The site on the YgjP-like metallopeptidase domain-containing protein posed a mixed chemical problem. A helical surface of methionine, leucine and alanine lay between a polar loop and a run of acidic residues, with lysines nearby, so a binder had to cover nonpolar side chains while accommodating their charged and polar neighbours.

Target sequence: MISPESFKQLVGEWAKICNVEIKEIHLRKMKNKWASCSSRGRLTFDPAILQQSKDERKKIIVHELLHLKYPNHGKMFRALLNAYTADKEID

Starting minibinder, 94 residues: PEKDEYGETKEERELSNQDARGEFKSPVNYIKSIILNIKRFARVIERTSKKIKKEKDKKYKKKLKKLLIELIEELIKFIEDLIKAKKKYIKKLQ

Predicted structure:
Amino acid sequence: MISPESFKQLVGEWAKICNVEIKEIHLRKMKNKWASCSSRGRLTFDPAILQQSKDERKKIIVHELLHLKYPNHGKMFRALLNAYTADKEID
Amino acid sequence: PEKDEYGETKEERELSNQDARGEFKSPVNYIKSIILNIKRFARVIERTSKKIKKEKDKKYKKKLKKLLIELIEELIKFIEDLIKAKKKYIKKLQ
């Protein structure tokens, strides 16, 4: 389990790696999904993400960050997700 | 051609939508989609390479190099897909 502050820092670090710009990060209880994003760079995550494993948090974070540039799940999106989440050492 | 908020033309967005659905209107559009993805990946690889050159933290630099390898491996898959798609299209014309 990590703190909200450490989580927001982690999201910022991944945003730099993924070369995407974010404006706001919110933790808010959500129905039927872990996260959402808007085209304006607002990211919202379910607070339960703080209790997930490092690998699961990374996948969720990178997935939402990529949606800021790639709104659909085409081959480009999937290939980037695979590349960014393949290495367990990038936390 | 006018670009949208993601830096894409209307044609590029349509190709991306067909890619996401897995349903291309023609073999030529499929090939065009692969070429678009190769160009996009090349830009990501270039940006990552520039970050590596500027990075002074040895541990982070090593992590970026490992990421660059993963990105190149994904690009190779797109190139293999392009070769297969072009060979199939040539065979169809014969």

None of these binders was made or assayed, and all structures and outcomes are computational predictions. In the starting model, binder helices 2 and 3 lay against the target helix bearing M76, A79, L80 and A83, while helix 1 met the target loop around N72. Each candidate was built from the best design so far, the incumbent, and compared with it.

The first candidate carried K66R in helix 3, where the lysine only grazed target D87. It was a better predicted binder and became the incumbent. R66 rested against D87 and formed salt bridges with target D87 and E89. Its broad guanidinium group probably reached these carboxylates more readily than the lysine amine had.

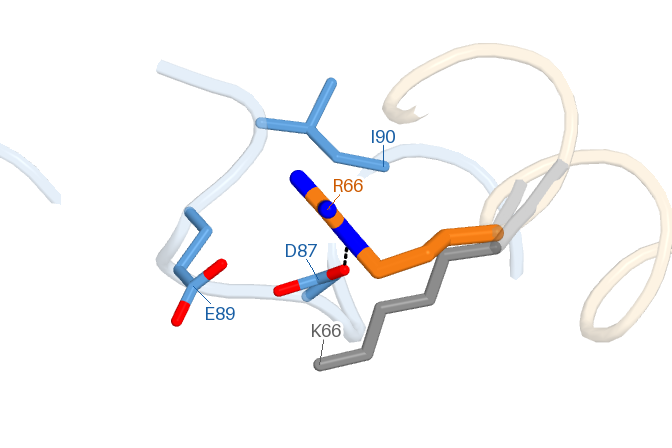
K66R is shown with the old side chain in gray, the new one in orange, and target D87, E89 and I90 in blue. Throughout, dashed lines are the polar contacts of just the one model drawn; the description keeps to bonds found in a majority of the models.

D81Y replaced a helix 3 aspartate that made marginal contact with target K75. The modelled interface deteriorated sharply, and D81 was retained. The variant could not be placed reliably on the target, so its contacts offered no explanation. Removing a negative charge near K75, or adding a bulky ring there, may have been responsible.

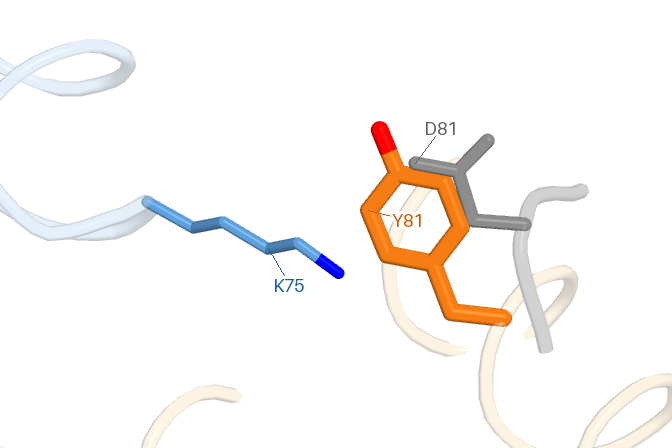
Binder mutation D81Y is shown beside target K75.

Y60T shortened a helix 3 side chain that lay against target K16 and I17. Predicted binding was essentially unchanged, and the incumbent stood. T60 had no persistent target contact, while binder K51 gained a hydrogen bond to the I17 backbone and binder R40 lost contact with target Y70. The aromatic ring appeared dispensable at this edge of the site.

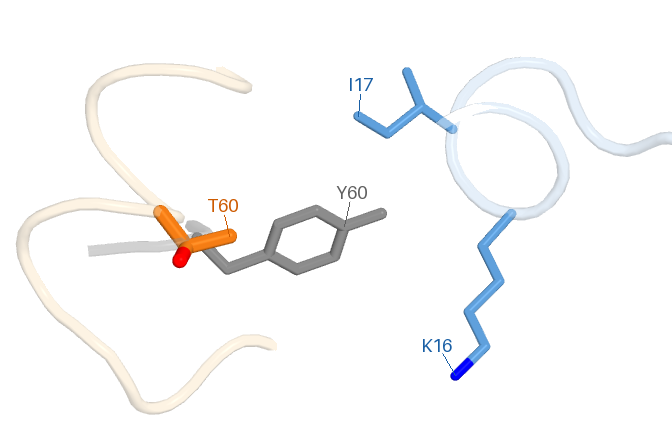
Y60T is shown with target K16 and I17.

In helix 1, D19F altered an aspartate that touched target G74 and K75 and hydrogen-bonded to the K75 backbone. The result was a large predicted loss, and the mutation was set aside. No dependable binding arrangement emerged. Aspartate can accept hydrogen bonds from exposed backbone amides at the start of a helix, a role that it plausibly played here and that a phenyl ring cannot fill.

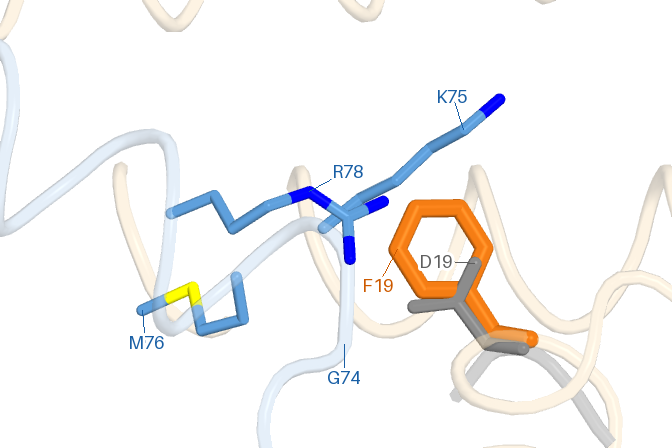
The D19F variant is laid onto the incumbent's pose, near target G74, K75, M76 and R78.

R40I and E70L were introduced together. R40 in helix 2 had contacted target Y70 and M76, and E70 in helix 3 had contacted target A83 and A86. The modelled interaction was about as strong as before, and neither mutation was kept. Both new residues preserved those contacts, while binder S16 gained a hydrogen bond to target N72 and binder N37 reached M76. The hydrocarbon portions of the original side chains may already have supplied adequate packing.

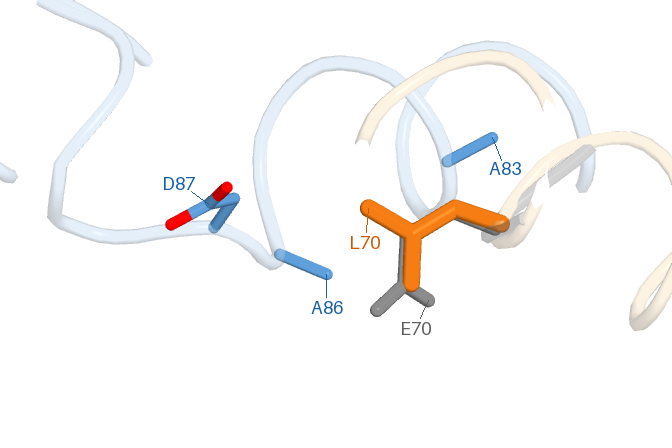
E70L, one mutation of the pair, is shown with target A83, A86 and D87.

Another pair, D19Q and D81Q, changed both the aspartate bonded to the target K75 backbone and the one that lightly brushed K75. This candidate was a far poorer predicted binder and was dropped. Its position on the target was too uncertain for contacts to be assigned. Glutamine is polar but longer and uncharged, which suggested that charge or reach mattered at one or both positions.

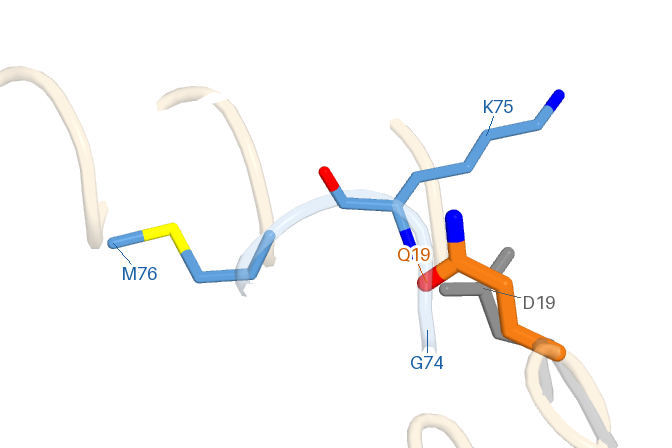
D19Q is shown with the variant superimposed on the incumbent's pose, beside target G74, K75 and M76.

Y6D put a carboxylate in a binder loop where tyrosine had leaned on target L68, K69 and P71. There was no appreciable predicted gain or loss, so Y6 stayed. D6 made no lasting contact with the target. Elsewhere, binder E74 picked up target A83 and binder R40 parted from target Y70. The tyrosine's contacts probably contributed little, perhaps because the loop was mobile.

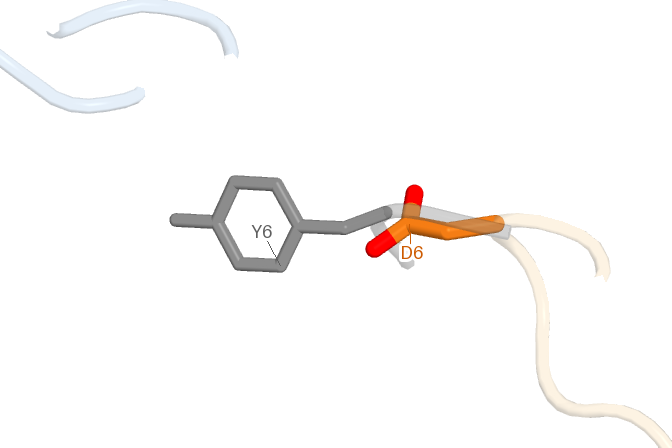
Y6D is shown with the old binder laid onto the new pose, with no target residue close enough to be drawn.

V44I added a carbon to a helix 2 residue seated against target L80. The modelled interface was comparable to that of the incumbent, which remained in place. I44 still met L80, although binder R40 lost target Y70. The position apparently had room for a slightly larger branched side chain but drew no benefit from it.

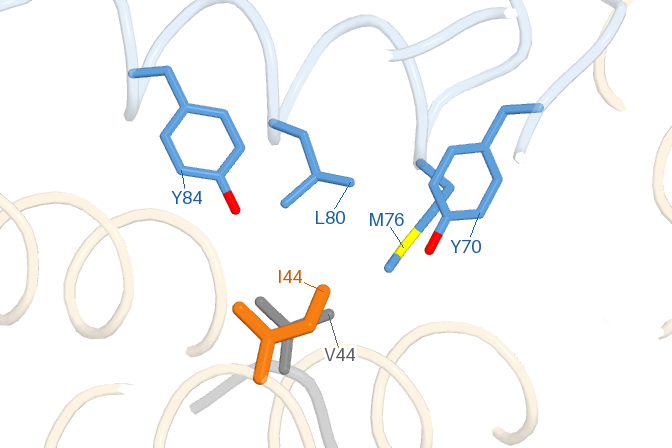
V44I is shown among target Y70, M76, L80 and Y84.

A20L was combined with Y60W, enlarging a helix 1 alanine next to target N72 and the tyrosine on target K16 and I17. The modelled interaction got weaker, and both were discarded. L20 touched target N72 and H73, whereas W60 kept only I17. Binder K51, K63 and R66 gained contacts, but binder D19, R40 and L67 lost theirs with target G74, Y70 and A83, respectively. The added bulk may have shifted the binder, though neither mutation could be blamed alone.

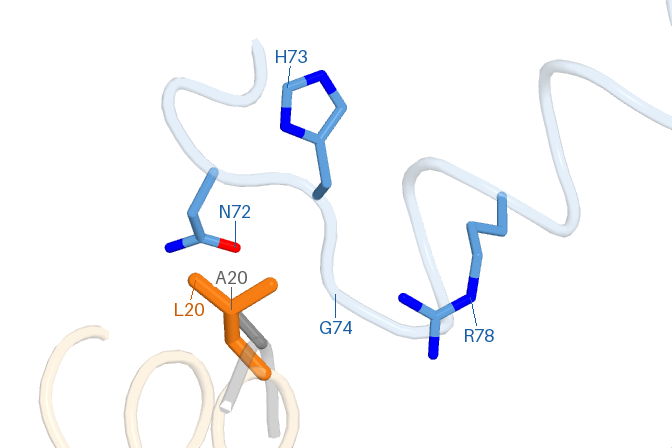
A20L is shown beside target N72, H73, G74 and R78.

R66Y exchanged the arginine that bridged target D87 and E89 for a neutral aromatic residue. A predicted loss followed, and R66 was retained. Y66 found no stable partner on the target. Together with the lysine comparison, this suggested that the acidic patch favored a positive charge with the reach and shape of arginine.

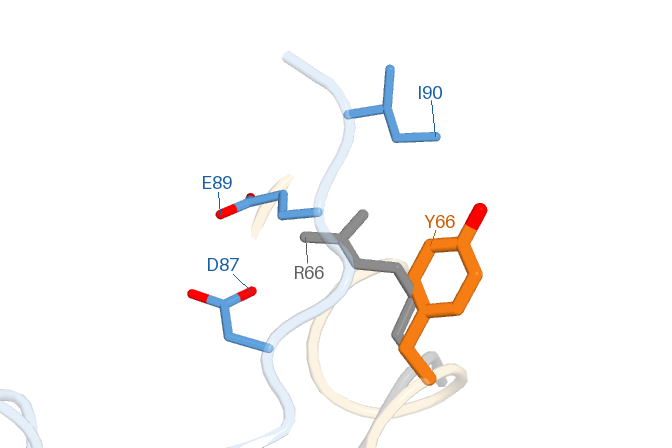
R66Y is shown with target D87, E89 and I90.

F41Y added a hydroxyl to the helix 2 ring that covered target M76, A79 and L80. The modelled interaction became much weaker, and the candidate was rejected. Y41 touched the same residues, so the contacts alone did not explain the result. A likely cost was forcing a polar group into a tight nonpolar space without a hydrogen-bonding partner.

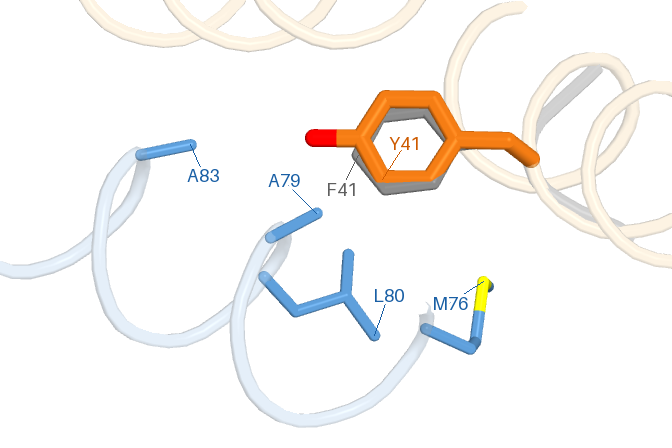
F41Y is shown against target M76, A79, L80 and A83.

One helical turn away, V44F placed an aromatic ring where valine had met target L80. This made a much poorer predicted binder, leaving the incumbent unchanged. F44 remained against L80 and acquired no other partner. Since isoleucine had been tolerated, the larger, rigid ring probably exceeded the available space.

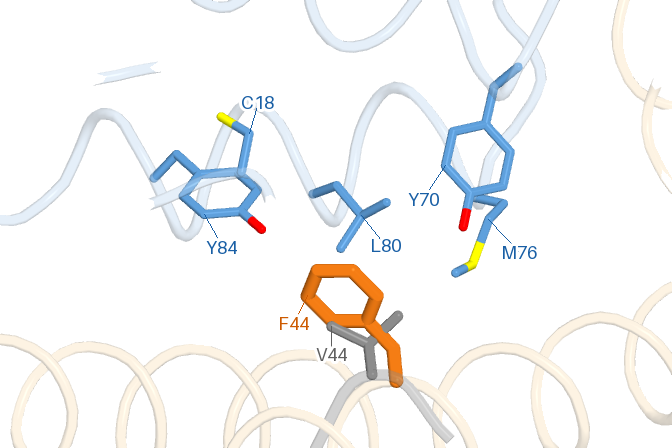
V44F is shown with target C18, Y70, M76, L80 and Y84.

Y60L and E74Y changed two helix 3 residues, the first adjoining target K16 and I17 and the second target A79. The modelled interface neither improved nor deteriorated appreciably, and the pair was not adopted. L60 only skimmed I17, while Y74 spread over target A79, N82 and A83. That wider coverage brought no evident advantage, although opposing effects could have cancelled.

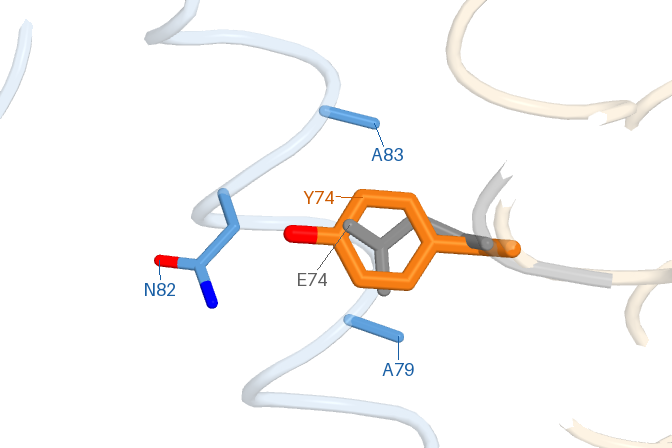
E74Y is shown beside target A79, N82 and A83.

F41M substituted a flexible thioether for the ring on target M76, A79 and L80. The modelled interface improved, and this candidate, which also carried K66R, became the incumbent. M41 held M76 and L80 but no longer reached A79. Binder F78 gained contact with M76, while binder R40 lost target Y70. Methionine probably adapted to the surface better than either aromatic residue while keeping the position nonpolar.

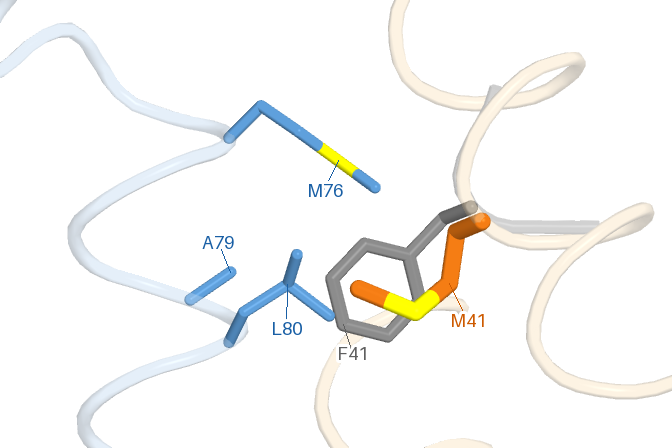
F41M is shown with target M76, A79 and L80.

E70L and E74L removed two helix 3 glutamates, one against target A83 and A86 and the other against target A79. The candidate was a poorer predicted binder, so both glutamates stayed. L74 kept A79, but L70 moved to target D87. Binder V44 lost target L80, and binder L67 and L71 lost A83, while peripheral contacts formed with target N19, I90 and D91. The binder seemed to have slid off the central patch. E70L had been tolerated alongside R40I, but on an earlier incumbent, so the loss could not be assigned to E74L alone.

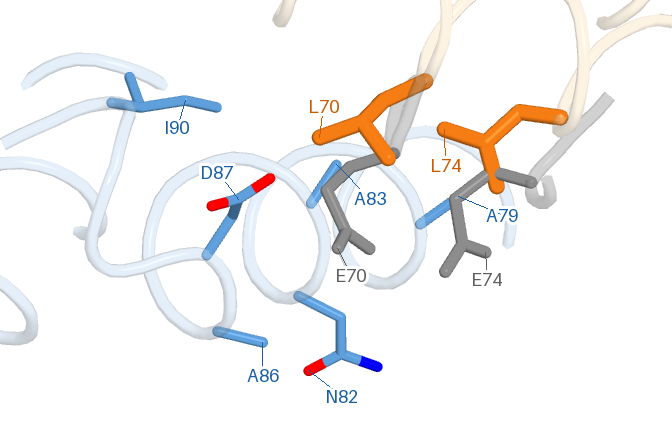
E70L and E74L are shown with target A79, N82, A83, A86, D87 and I90.

E8L and Y30L altered a binder loop glutamate with no persistent target contact and a helix 2 tyrosine that just reached target K75. Together they gave a predicted gain and were carried forward. Neither leucine engaged the target steadily. Binder S16 formed hydrogen bonds with target N72, replacing the one from binder N17, and binder R40 regained target Y70. The effect was presumably indirect, perhaps through the binder's own conformation, and neither mutation could be credited separately.

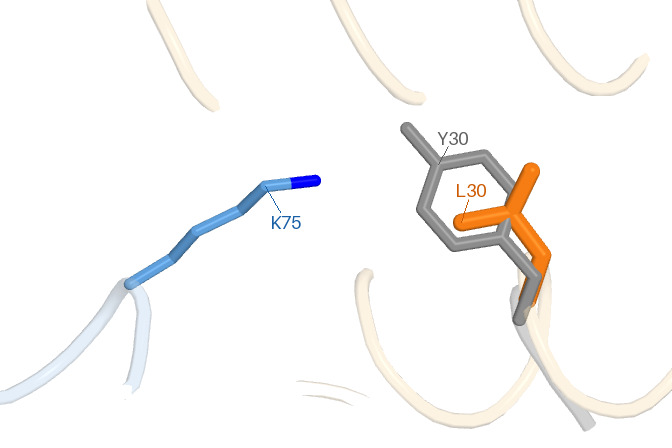
Y30L, one mutation of the pair, is shown near target K75.

The best design overall combined E8L, Y30L, F41M and K66R. It was a far better predicted binder than the starting design, and its interface was modelled with confidence.

Final sequence: PEKDEYGLTKEERELSNQDARGEFKSPVNLIKSIILNIKRMARVIERTSKKIKKEKDKKYKKKLKRLLIELIEELIKFIEDLIKAKKKYIKKLQ

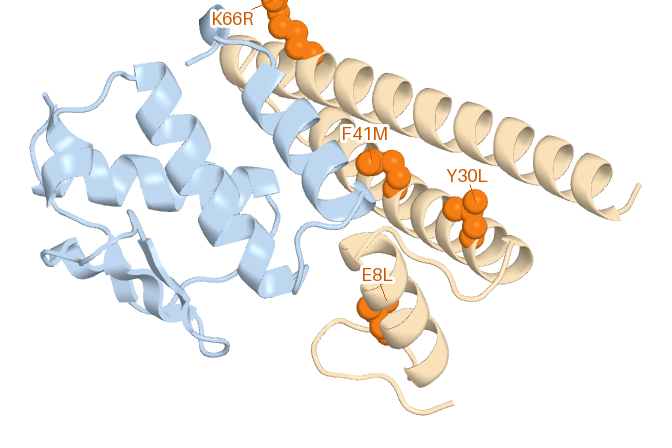
The whole final complex is shown with the target in pale blue, the binder in pale orange, and side chains that differ from the start as orange spheres.

At the centre of this site, the predictions favored nonpolar side chains of moderate size: methionine at binder position 41 against target M76 and L80, and valine or isoleucine at 44 against L80. Binder L67, L71 and F78 extended this surface in the model, although they were never varied. On the flanks, the predictions favored arginine at binder position 66, facing target D87, and aspartate at 19, which in the final model both hydrogen-bonded to the target K75 backbone and formed a salt bridge with its side chain. They also favored keeping binder D81 and pairing leucines at positions 8 and 30.

Binder positions 6 and 60 tolerated the loss of their aromatic contacts. The substitutions to avoid, by prediction, were tyrosine at 41, phenylalanine at 44, and neutral aromatic residues in place of the charges at 19, 66 and 81. The pairs D19Q with D81Q, A20L with Y60W, and E70L with E74L were likewise disfavored. The models preferred a closely fitted nonpolar centre bordered by complementary charges, and added bulk alone did not improve predicted binding.